An arginine on the target, a phage portal protein, meets the starting binder in two ways: its charged tip pairs with an aspartate, while nonpolar side chains rest against it. Around it lie aromatic and aliphatic residues, an acidic patch and a loop near the target's C-terminus. The binder is a 64-residue minibinder that faces this site with two helices.

Target sequence: MEALSITLRLDGKDKKFVTPDHITGLLFRKAAKIADDFESQDEERIFTDEQIEFVCNTFGQRFTADEFEEGIDARLAGRTIYAVANYVMGNITEAAALLHNGEIPTGDEPGE

Starting binder: MTKRELERDLRSVRRRRGRARARYMYLEESGAPFDDVADAAFVFMRPDGRAKKLEAAIRRIDAQ

In silico complex, binder last:
Amino acid sequence: MEALSITLRLDGKDKKFVTPDHITGLLFRKAAKIADDFESQDEERIFTDEQIEFVCNTFGQRFTADEFEEGIDARLAGRTIYAVANYVMGNITEAAALLHNGEIPTGDEPGE
Amino acid sequence: MTKRELERDLRSVRRRRGRARARYMYLEESGAPFDDVADAAFVFMRPDGRAKKLEAAIRRIDAQ
């Protein structure tokens, strides 16, 4: 599985963190729930402690929940959590697009 | 959920997806800043993901 990276601004500096090589089955189940929650909502919601801890666990606790909340741009927090959830489920293209200026899938049926 | 309820939700979600896709395509084609394009992608990808799951649920009912 390709690595995913995020950047947190900590101590006045941008720090890059990458995912480890292994994703547990517990993380997969949590990712599916988080993705479903985001997909059921039209508007961004305040993210939960459980979602933040999921992100930290996915990155092998290379940063703590406090560091995530301090270093993440508040406008990017939801997008980042959703990207990480997609990554854990194997949706790598979707995760990369959410964190990079890459192409987004156009959907199966344009113009309903 | 019943098949009828799933189909109703799918129509609504597809309309949201279509509007979100159009916004994303406009921002990308006009060369908008990365954060604006990525945010529009986020707005599109949520209803797109939900639509795919609703479609799968309907397929399961039709296969019974």

All structures and binding outcomes here are computed predictions, not measurements. Each variant carries one mutation in the binder and is compared with the reference, the best design up to that point.

## Variant 1: Ala38

What follows from p.Ala38Met, which lengthens a small side chain in helix 2?

Prediction: The variant underperforms the starting design in silico. Ala38 rests against the target's Arg79, the arginine described above, and with methionine the binder cannot be placed reliably. The longer chain may need more room than this spot offers.

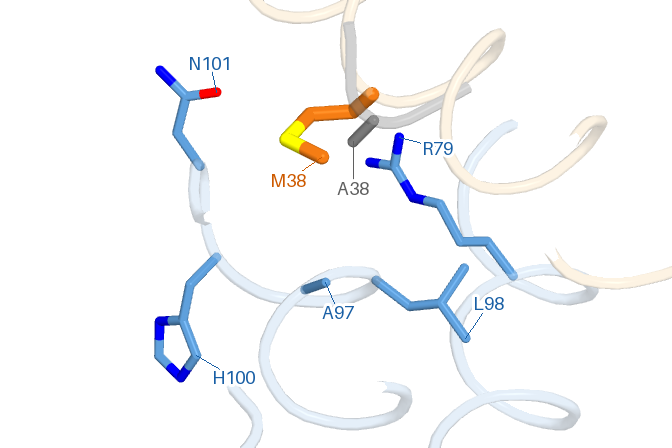
p.Ala38Met overlaid on the reference pose, with the old side chain gray, the new one orange and target residues, including Arg79 and Leu98, blue. Throughout, dashed lines are the polar contacts of just the one model drawn; the discussion ignores those that don't recur across predictions.

## Variant 2: Met45

How does an aromatic ring fare further along helix 2, in p.Met45Phe?

Prediction: It underperforms by a wide margin in silico. Met45 lies against target Glu94, Leu98 and Ile104 and makes a backbone hydrogen bond with target Tyr82. The variant yields no trustworthy complex. Both residues are hydrophobic, so shape is the likelier issue: methionine can bend where a rigid ring cannot.

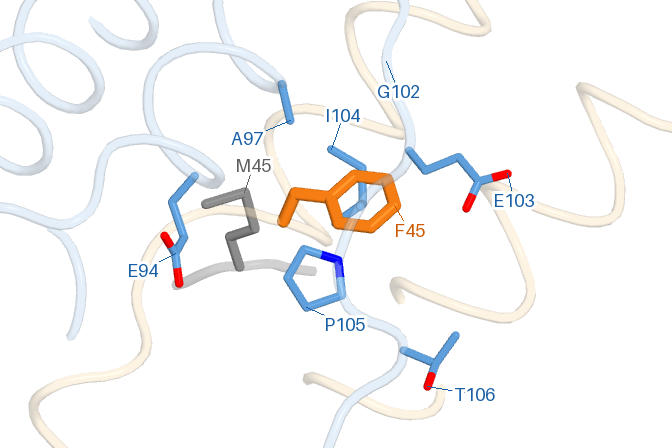
p.Met45Phe overlaid on the reference pose, near target Glu94, Ile104 and Pro105.

## Variant 3: Asp35

What is the effect of p.Asp35Tyr, early in helix 2?

Prediction: In silico, tyrosine underperforms aspartate. Asp35 holds target Arg79 through a salt bridge and a backbone hydrogen bond. The variant's binding geometry is uncertain, but a neutral ring cannot form that salt bridge, which probably contributes.

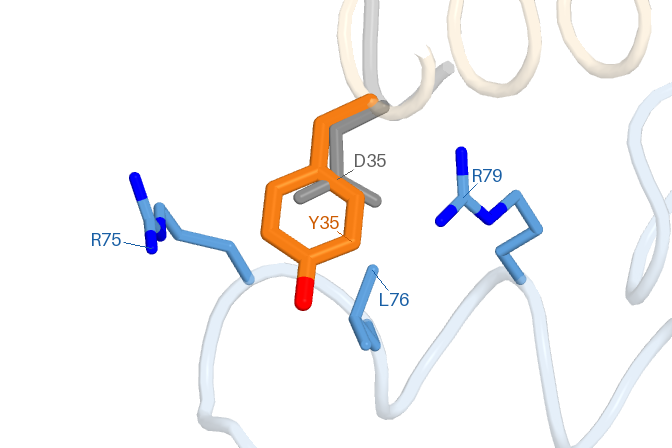
p.Asp35Tyr overlaid on the reference pose, beside target Arg75, Leu76 and Arg79.

## Variant 4: Asp35

And what of proline at the same place, p.Asp35Pro?

Prediction: This variant also underperforms in silico, with no dependable model of its interface. Proline has no charge to offer target Arg79, and it restricts the backbone as well. The missing charge is the explanation it shares with tyrosine.

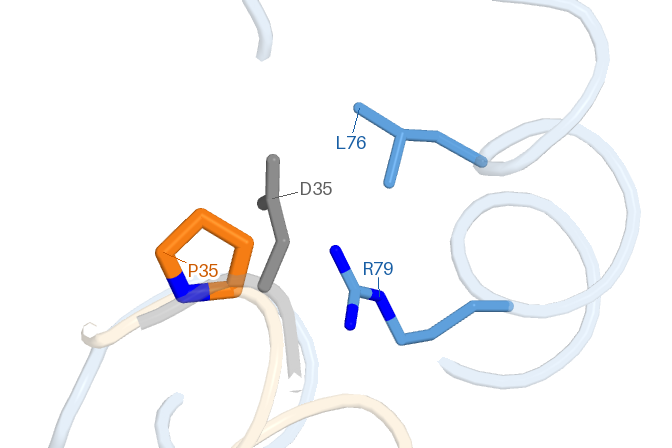
p.Asp35Pro overlaid on the reference pose, with target Leu76 and Arg79.

## Variant 5: Tyr24

How does the design respond to p.Tyr24Val in helix 1?

Prediction: It underperforms the reference in silico. Tyr24 leans on Ile104 in the target's loop. Valine is shorter and less favorable in a helix, so it may fail to keep that contact, although the variant's placement is too uncertain to tell.

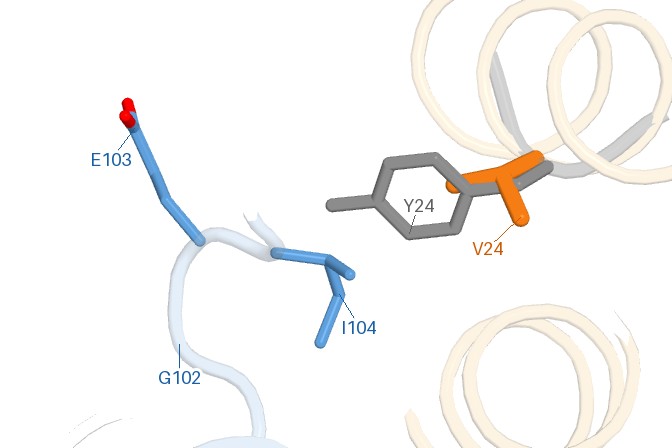
p.Tyr24Val overlaid on the reference pose, beside target Gly102, Glu103 and Ile104.

## Variant 6: Asp35

What happens when p.Asp35Asn turns the acid into its amide?

Prediction: The variant underperforms heavily in silico, and no reliable arrangement emerges. Asparagine keeps roughly the shape of aspartate without its charge, which strengthens the inference that the salt bridge to target Arg79 matters. The contacts do not explain why it costs more than tyrosine or proline.

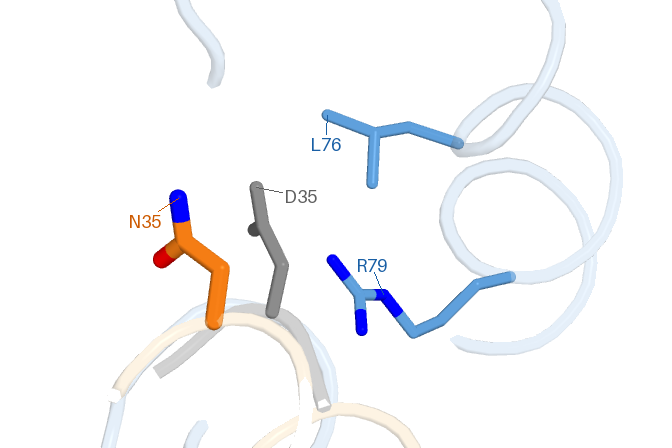
p.Asp35Asn overlaid on the reference pose, with target Leu76 and Arg79.

## Variant 7: Arg17

Where does p.Arg17Lys, an exchange of basic residues in helix 1, leave the design?

Prediction: It greatly underperforms in silico. Arg17 has no persistent contact with the target, and lysine preserves its charge, yet the variant has no well-defined binding mode. The contacts leave this result unexplained.

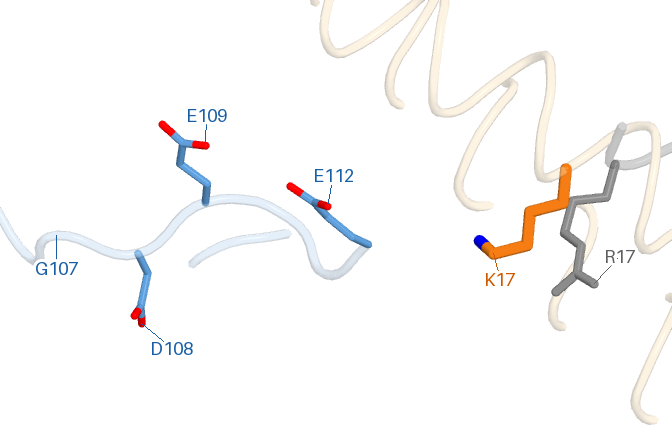
p.Arg17Lys with target Gly107, Asp108, Glu109 and Glu112.

## Variant 8: Glu28

What comes of reversing a charge in helix 1 with p.Glu28Lys?

Prediction: The variant outperforms the starting design by a large margin in silico. Glu28 has no lasting target partner, whereas Lys28 lies against target Glu103. Replacing an acid with a base beside this acidic loop plausibly turns repulsion into attraction.

Helix 2 gains contacts too: binder Ala38 meets target Leu98, binder Asp39 forms a salt bridge with target Arg79, and binder Met45 settles against target Tyr82. The mutation is carried forward, and this variant becomes the reference.

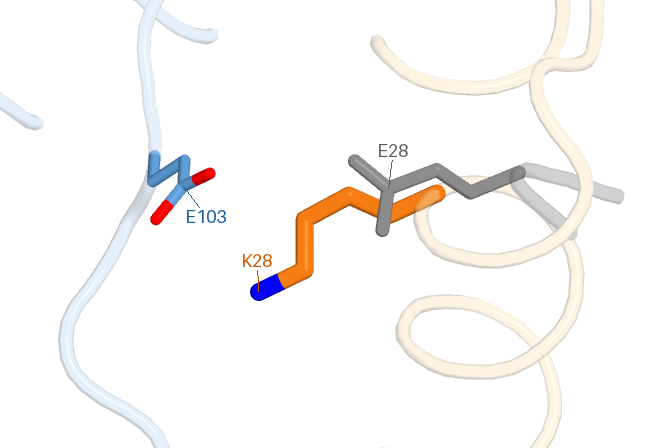
p.Glu28Lys beside target Glu103.

## Variant 9: Arg14

With Lys28 in place, how does p.Arg14Asn in helix 1 compare?

Prediction: It underperforms the new reference in silico. Arg14 only grazes Gly111 and Glu112 at the target's C-terminus, and asparagine makes no consistent contact. Losing a positive charge near this acidic tail may weaken a longer-range attraction.

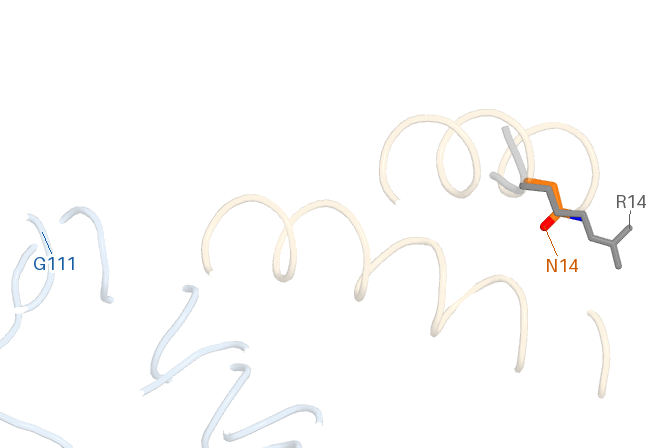
p.Arg14Asn with target Gly111.

## Variant 10: Gly49

What does p.Gly49Arg do by adding a long side chain to helix 2?

Prediction: Arginine outperforms glycine in silico. Gly49 scarcely reaches target Glu39. Arg49 lies along that residue, forms salt bridges with it and with target Glu94, and hydrogen-bonds to target Asn86. These pairings probably account for the gain, and replacing glycine may also steady the helix.

Elsewhere, binder Ala41 picks up contact with target Ile104, while binder Met45 loses its backbone hydrogen bond with target Tyr82 and binder Lys53 no longer packs against target Asp36. The reference now carries both Lys28 and Arg49.

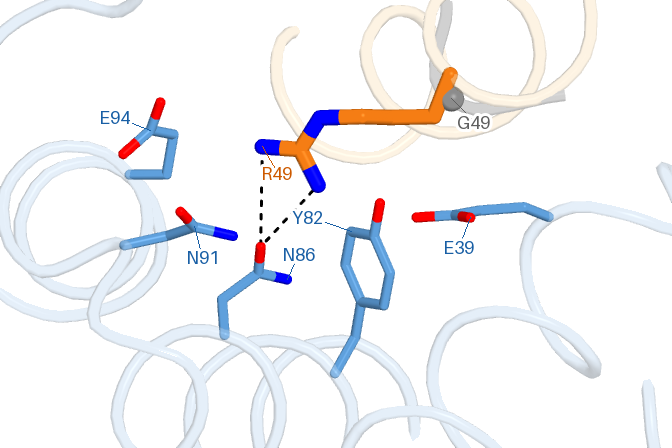
p.Gly49Arg among target Glu39, Tyr82, Asn86, Asn91 and Glu94.

## Variant 11: Arg21

How does p.Arg21Tyr in helix 1 affect the design?

Prediction: The variant roughly matches the reference in silico and is not kept. Arg21 touches target Thr106 and hydrogen-bonds to its backbone, while tyrosine merely brushes target Asp108. Binder Tyr24, Met25 and Phe44 also let go of Thr106, which suggests that contact with this threonine contributes little.

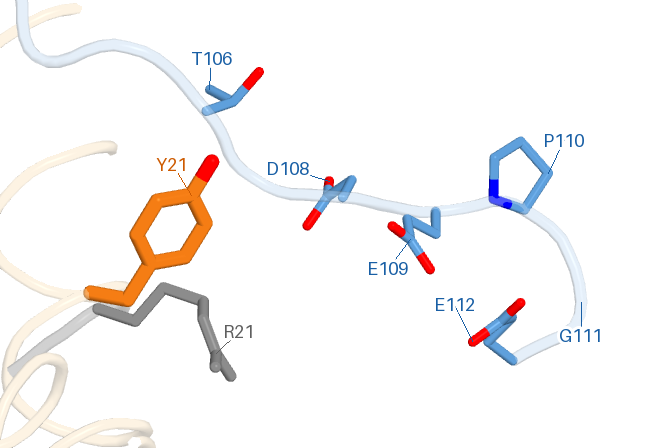
p.Arg21Tyr with the target's tail, including Thr106, Asp108 and Glu109.

## Variant 12: Met45

What results from p.Met45Lys, which swaps one long, unbranched side chain for another?

Prediction: In silico, the variant underperforms severely. In the reference, Met45 nestles among target Tyr82, Glu94, Leu98 and Ile104; with lysine, the complex cannot be modelled with confidence. Burying a charge in this largely nonpolar pocket is probably costly, even with a glutamate nearby. Taken with phenylalanine, this suggests a need for both flexibility and hydrophobicity.

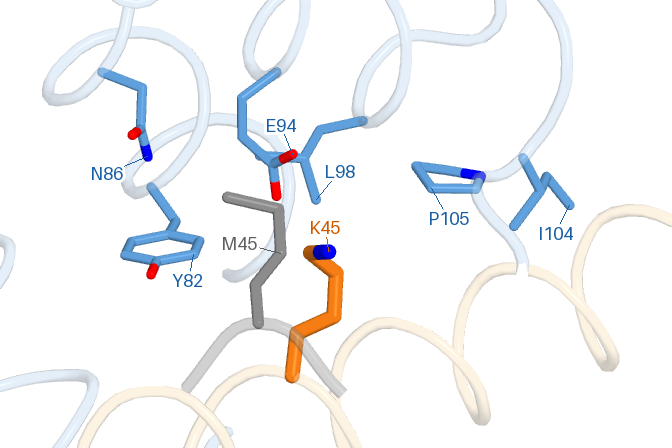
p.Met45Lys among target Tyr82, Glu94, Leu98 and Ile104.

## Variant 13: Ala38

How does an added acid in helix 2, p.Ala38Asp, turn out?

Prediction: It underperforms sharply in silico. Ala38 now sits against target Leu98 as well as Arg79. Aspartate might in principle pair with the arginine, but no credible docked structure results. A carboxylate pressed against leucine would shed water with little in return, a possible reason for the loss.

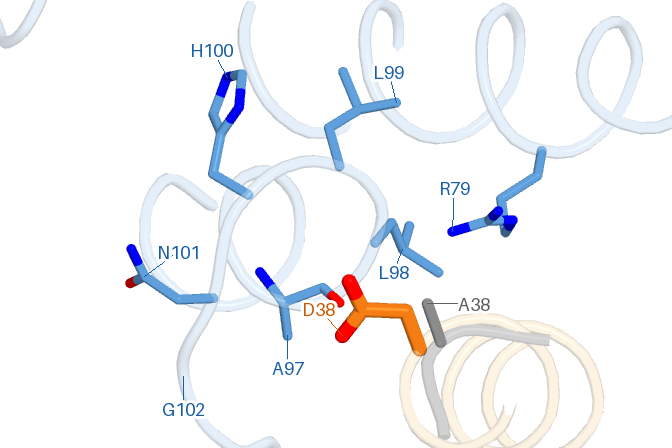
p.Ala38Asp overlaid on the reference pose, near target Arg79, Leu98 and His100.

## Variant 14: Met25

What is the outcome of p.Met25Tyr in helix 1?

Prediction: It performs about on a par with the reference in silico, and methionine stays. Met25 rests on target Thr106, which tyrosine only skims, and binder Arg21, Tyr24 and Phe44 lose their packing there. Again, packing around this threonine appears dispensable.

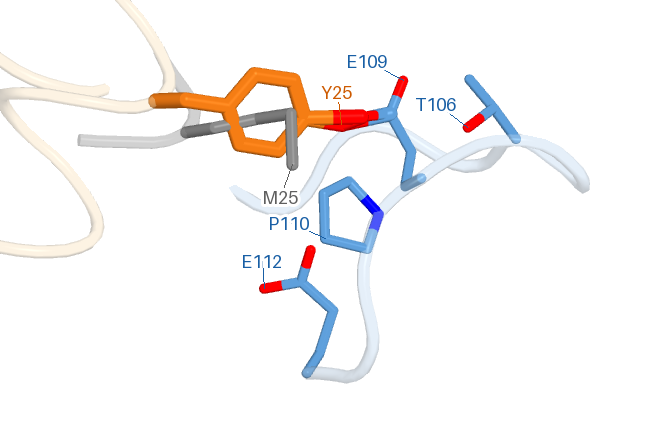
p.Met25Tyr with target Thr106, Glu109, Pro110 and Glu112.

## Variant 15: Ala38

How does a long, basic side chain fare in p.Ala38Arg?

Prediction: Arginine underperforms alanine in silico. It keeps the contacts with target Arg79 and Leu98, reaches target Leu99 and His100, and hydrogen-bonds to the histidine's backbone. Binder Asp35 also gains a backbone hydrogen bond with Arg79.

However, the new positive charge sits close to that of Arg79, and binder Phe34 loses its hold on Leu99 and His100. These costs seem to outweigh the added contacts. All the replacements tried here are larger than alanine, consistent with a spot suited to a small residue.

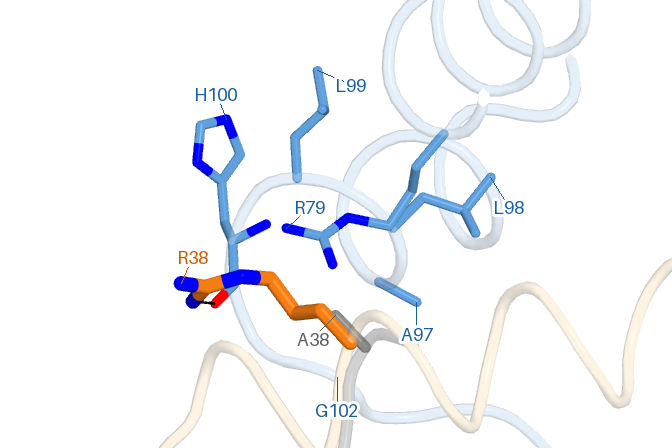
p.Ala38Arg among target Arg79, Leu98, Leu99 and His100.

## Variant 16: Arg46

What does the design make of p.Arg46Tyr in helix 2?

Prediction: The variant underperforms by a long way in silico. Arg46 stretches across target Phe38, Glu39 and Tyr82, and tyrosine leaves the binder's position unresolved. Arginine offers a flexible stem to the rings and a positive charge near the acid, a combination that tyrosine presumably cannot reproduce.

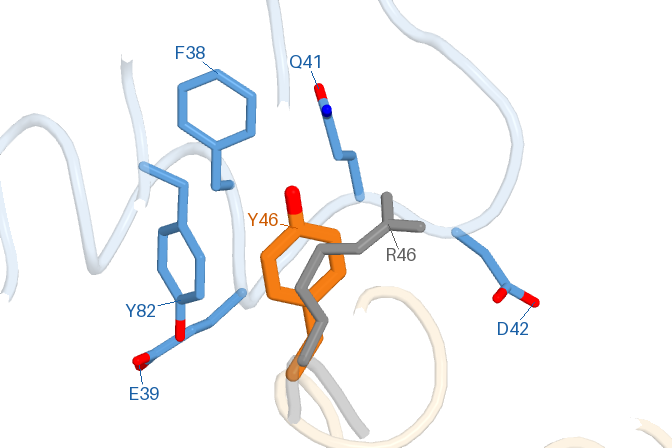
p.Arg46Tyr with target Phe38, Glu39, Asp42 and Tyr82.

## Variant 17: Phe34

What changes when p.Phe34Leu puts an aliphatic side chain early in helix 2?

Prediction: Leucine underperforms phenylalanine in silico. Phe34 spans target Ala97, Leu99, His100 and Asn101, whereas leucine retains only His100. The broad, flat ring seems to cover this surface better than a smaller, branched group.

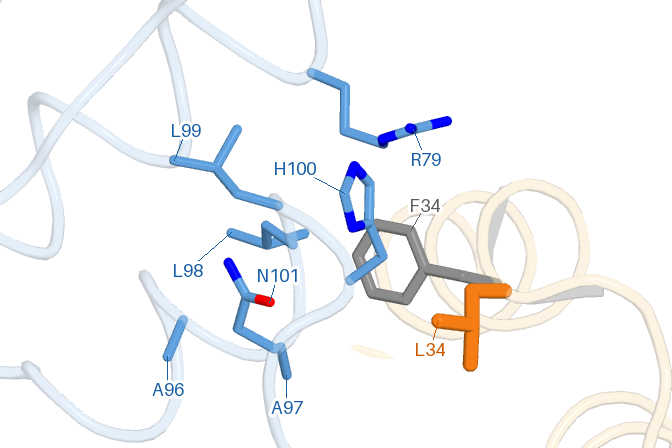
p.Phe34Leu beside target Ala97, Leu99, His100 and Asn101.

## Variant 18: Arg16

How does p.Arg16His in helix 1 compare with the reference?

Prediction: It underperforms in silico. Arg16 lies against target Asp42 and forms a salt bridge with it. Histidine, shorter and mostly neutral, finds no stable partner. Binder Arg14 gains contact with target Glu112, but this apparently does not make up for the lost ion pair.

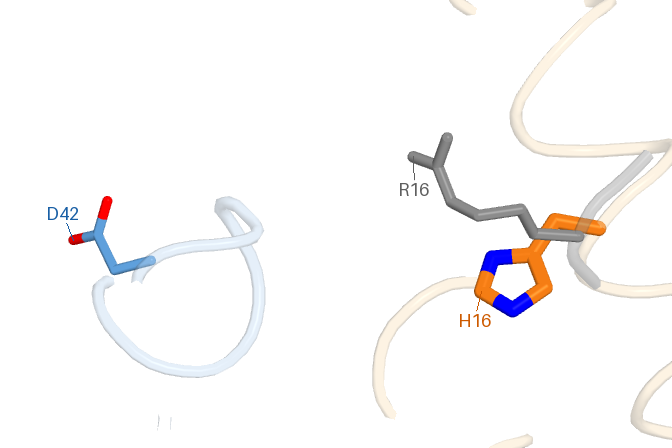
p.Arg16His with target Asp42.

## The resulting design

The best design overall is variant 10, which carries p.Glu28Lys and p.Gly49Arg. It far outperforms the starting binder in silico, and its interface is predicted with confidence. In the final model, binder Lys28 also forms a salt bridge with target Glu103.

Final binder: MTKRELERDLRSVRRRRGRARARYMYLKESGAPFDDVADAAFVFMRPDRRAKKLEAAIRRIDAQ

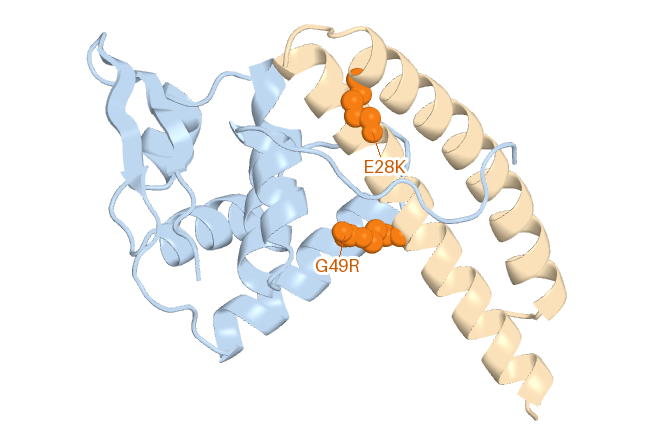
The whole final complex, with the target pale blue, the binder pale orange and the side chains from p.Glu28Lys and p.Gly49Arg as orange spheres.

## What this target wants from a binder

The predictions favor a closely fitted core on the binder's helix 2: a broad aromatic ring at 34, a small alanine at 38, a flexible, nonpolar methionine at 45 and an arginine at 46. Binder Phe42 also lies in this core, against target Phe38, Gly78, Arg79 and Tyr82, though no variant tests it. On helix 1, tyrosine is preferred to valine at 24, beside target Ile104.

Around the core, the predictions favor complementary charges. Binder Asp35 and Asp39 pair with target Arg79, while basic residues meet the target's acids: binder Arg16 with Asp42, binder Lys28 with Glu103, and binder Arg49 with Glu39 and Glu94. Both predicted gains come from placing a positive side chain near target glutamates, at a position that previously made little or no contact.

The models disfavor neutralizing binder position 35, enlarging 38, putting a ring or a positive charge at 45, trading arginine for tyrosine at 46, or shrinking 34. Positions 21 and 25 tolerate tyrosine without benefit. Sparse contact does not guarantee such freedom, since the predictions also favor keeping the binder's arginines at 14 and 17.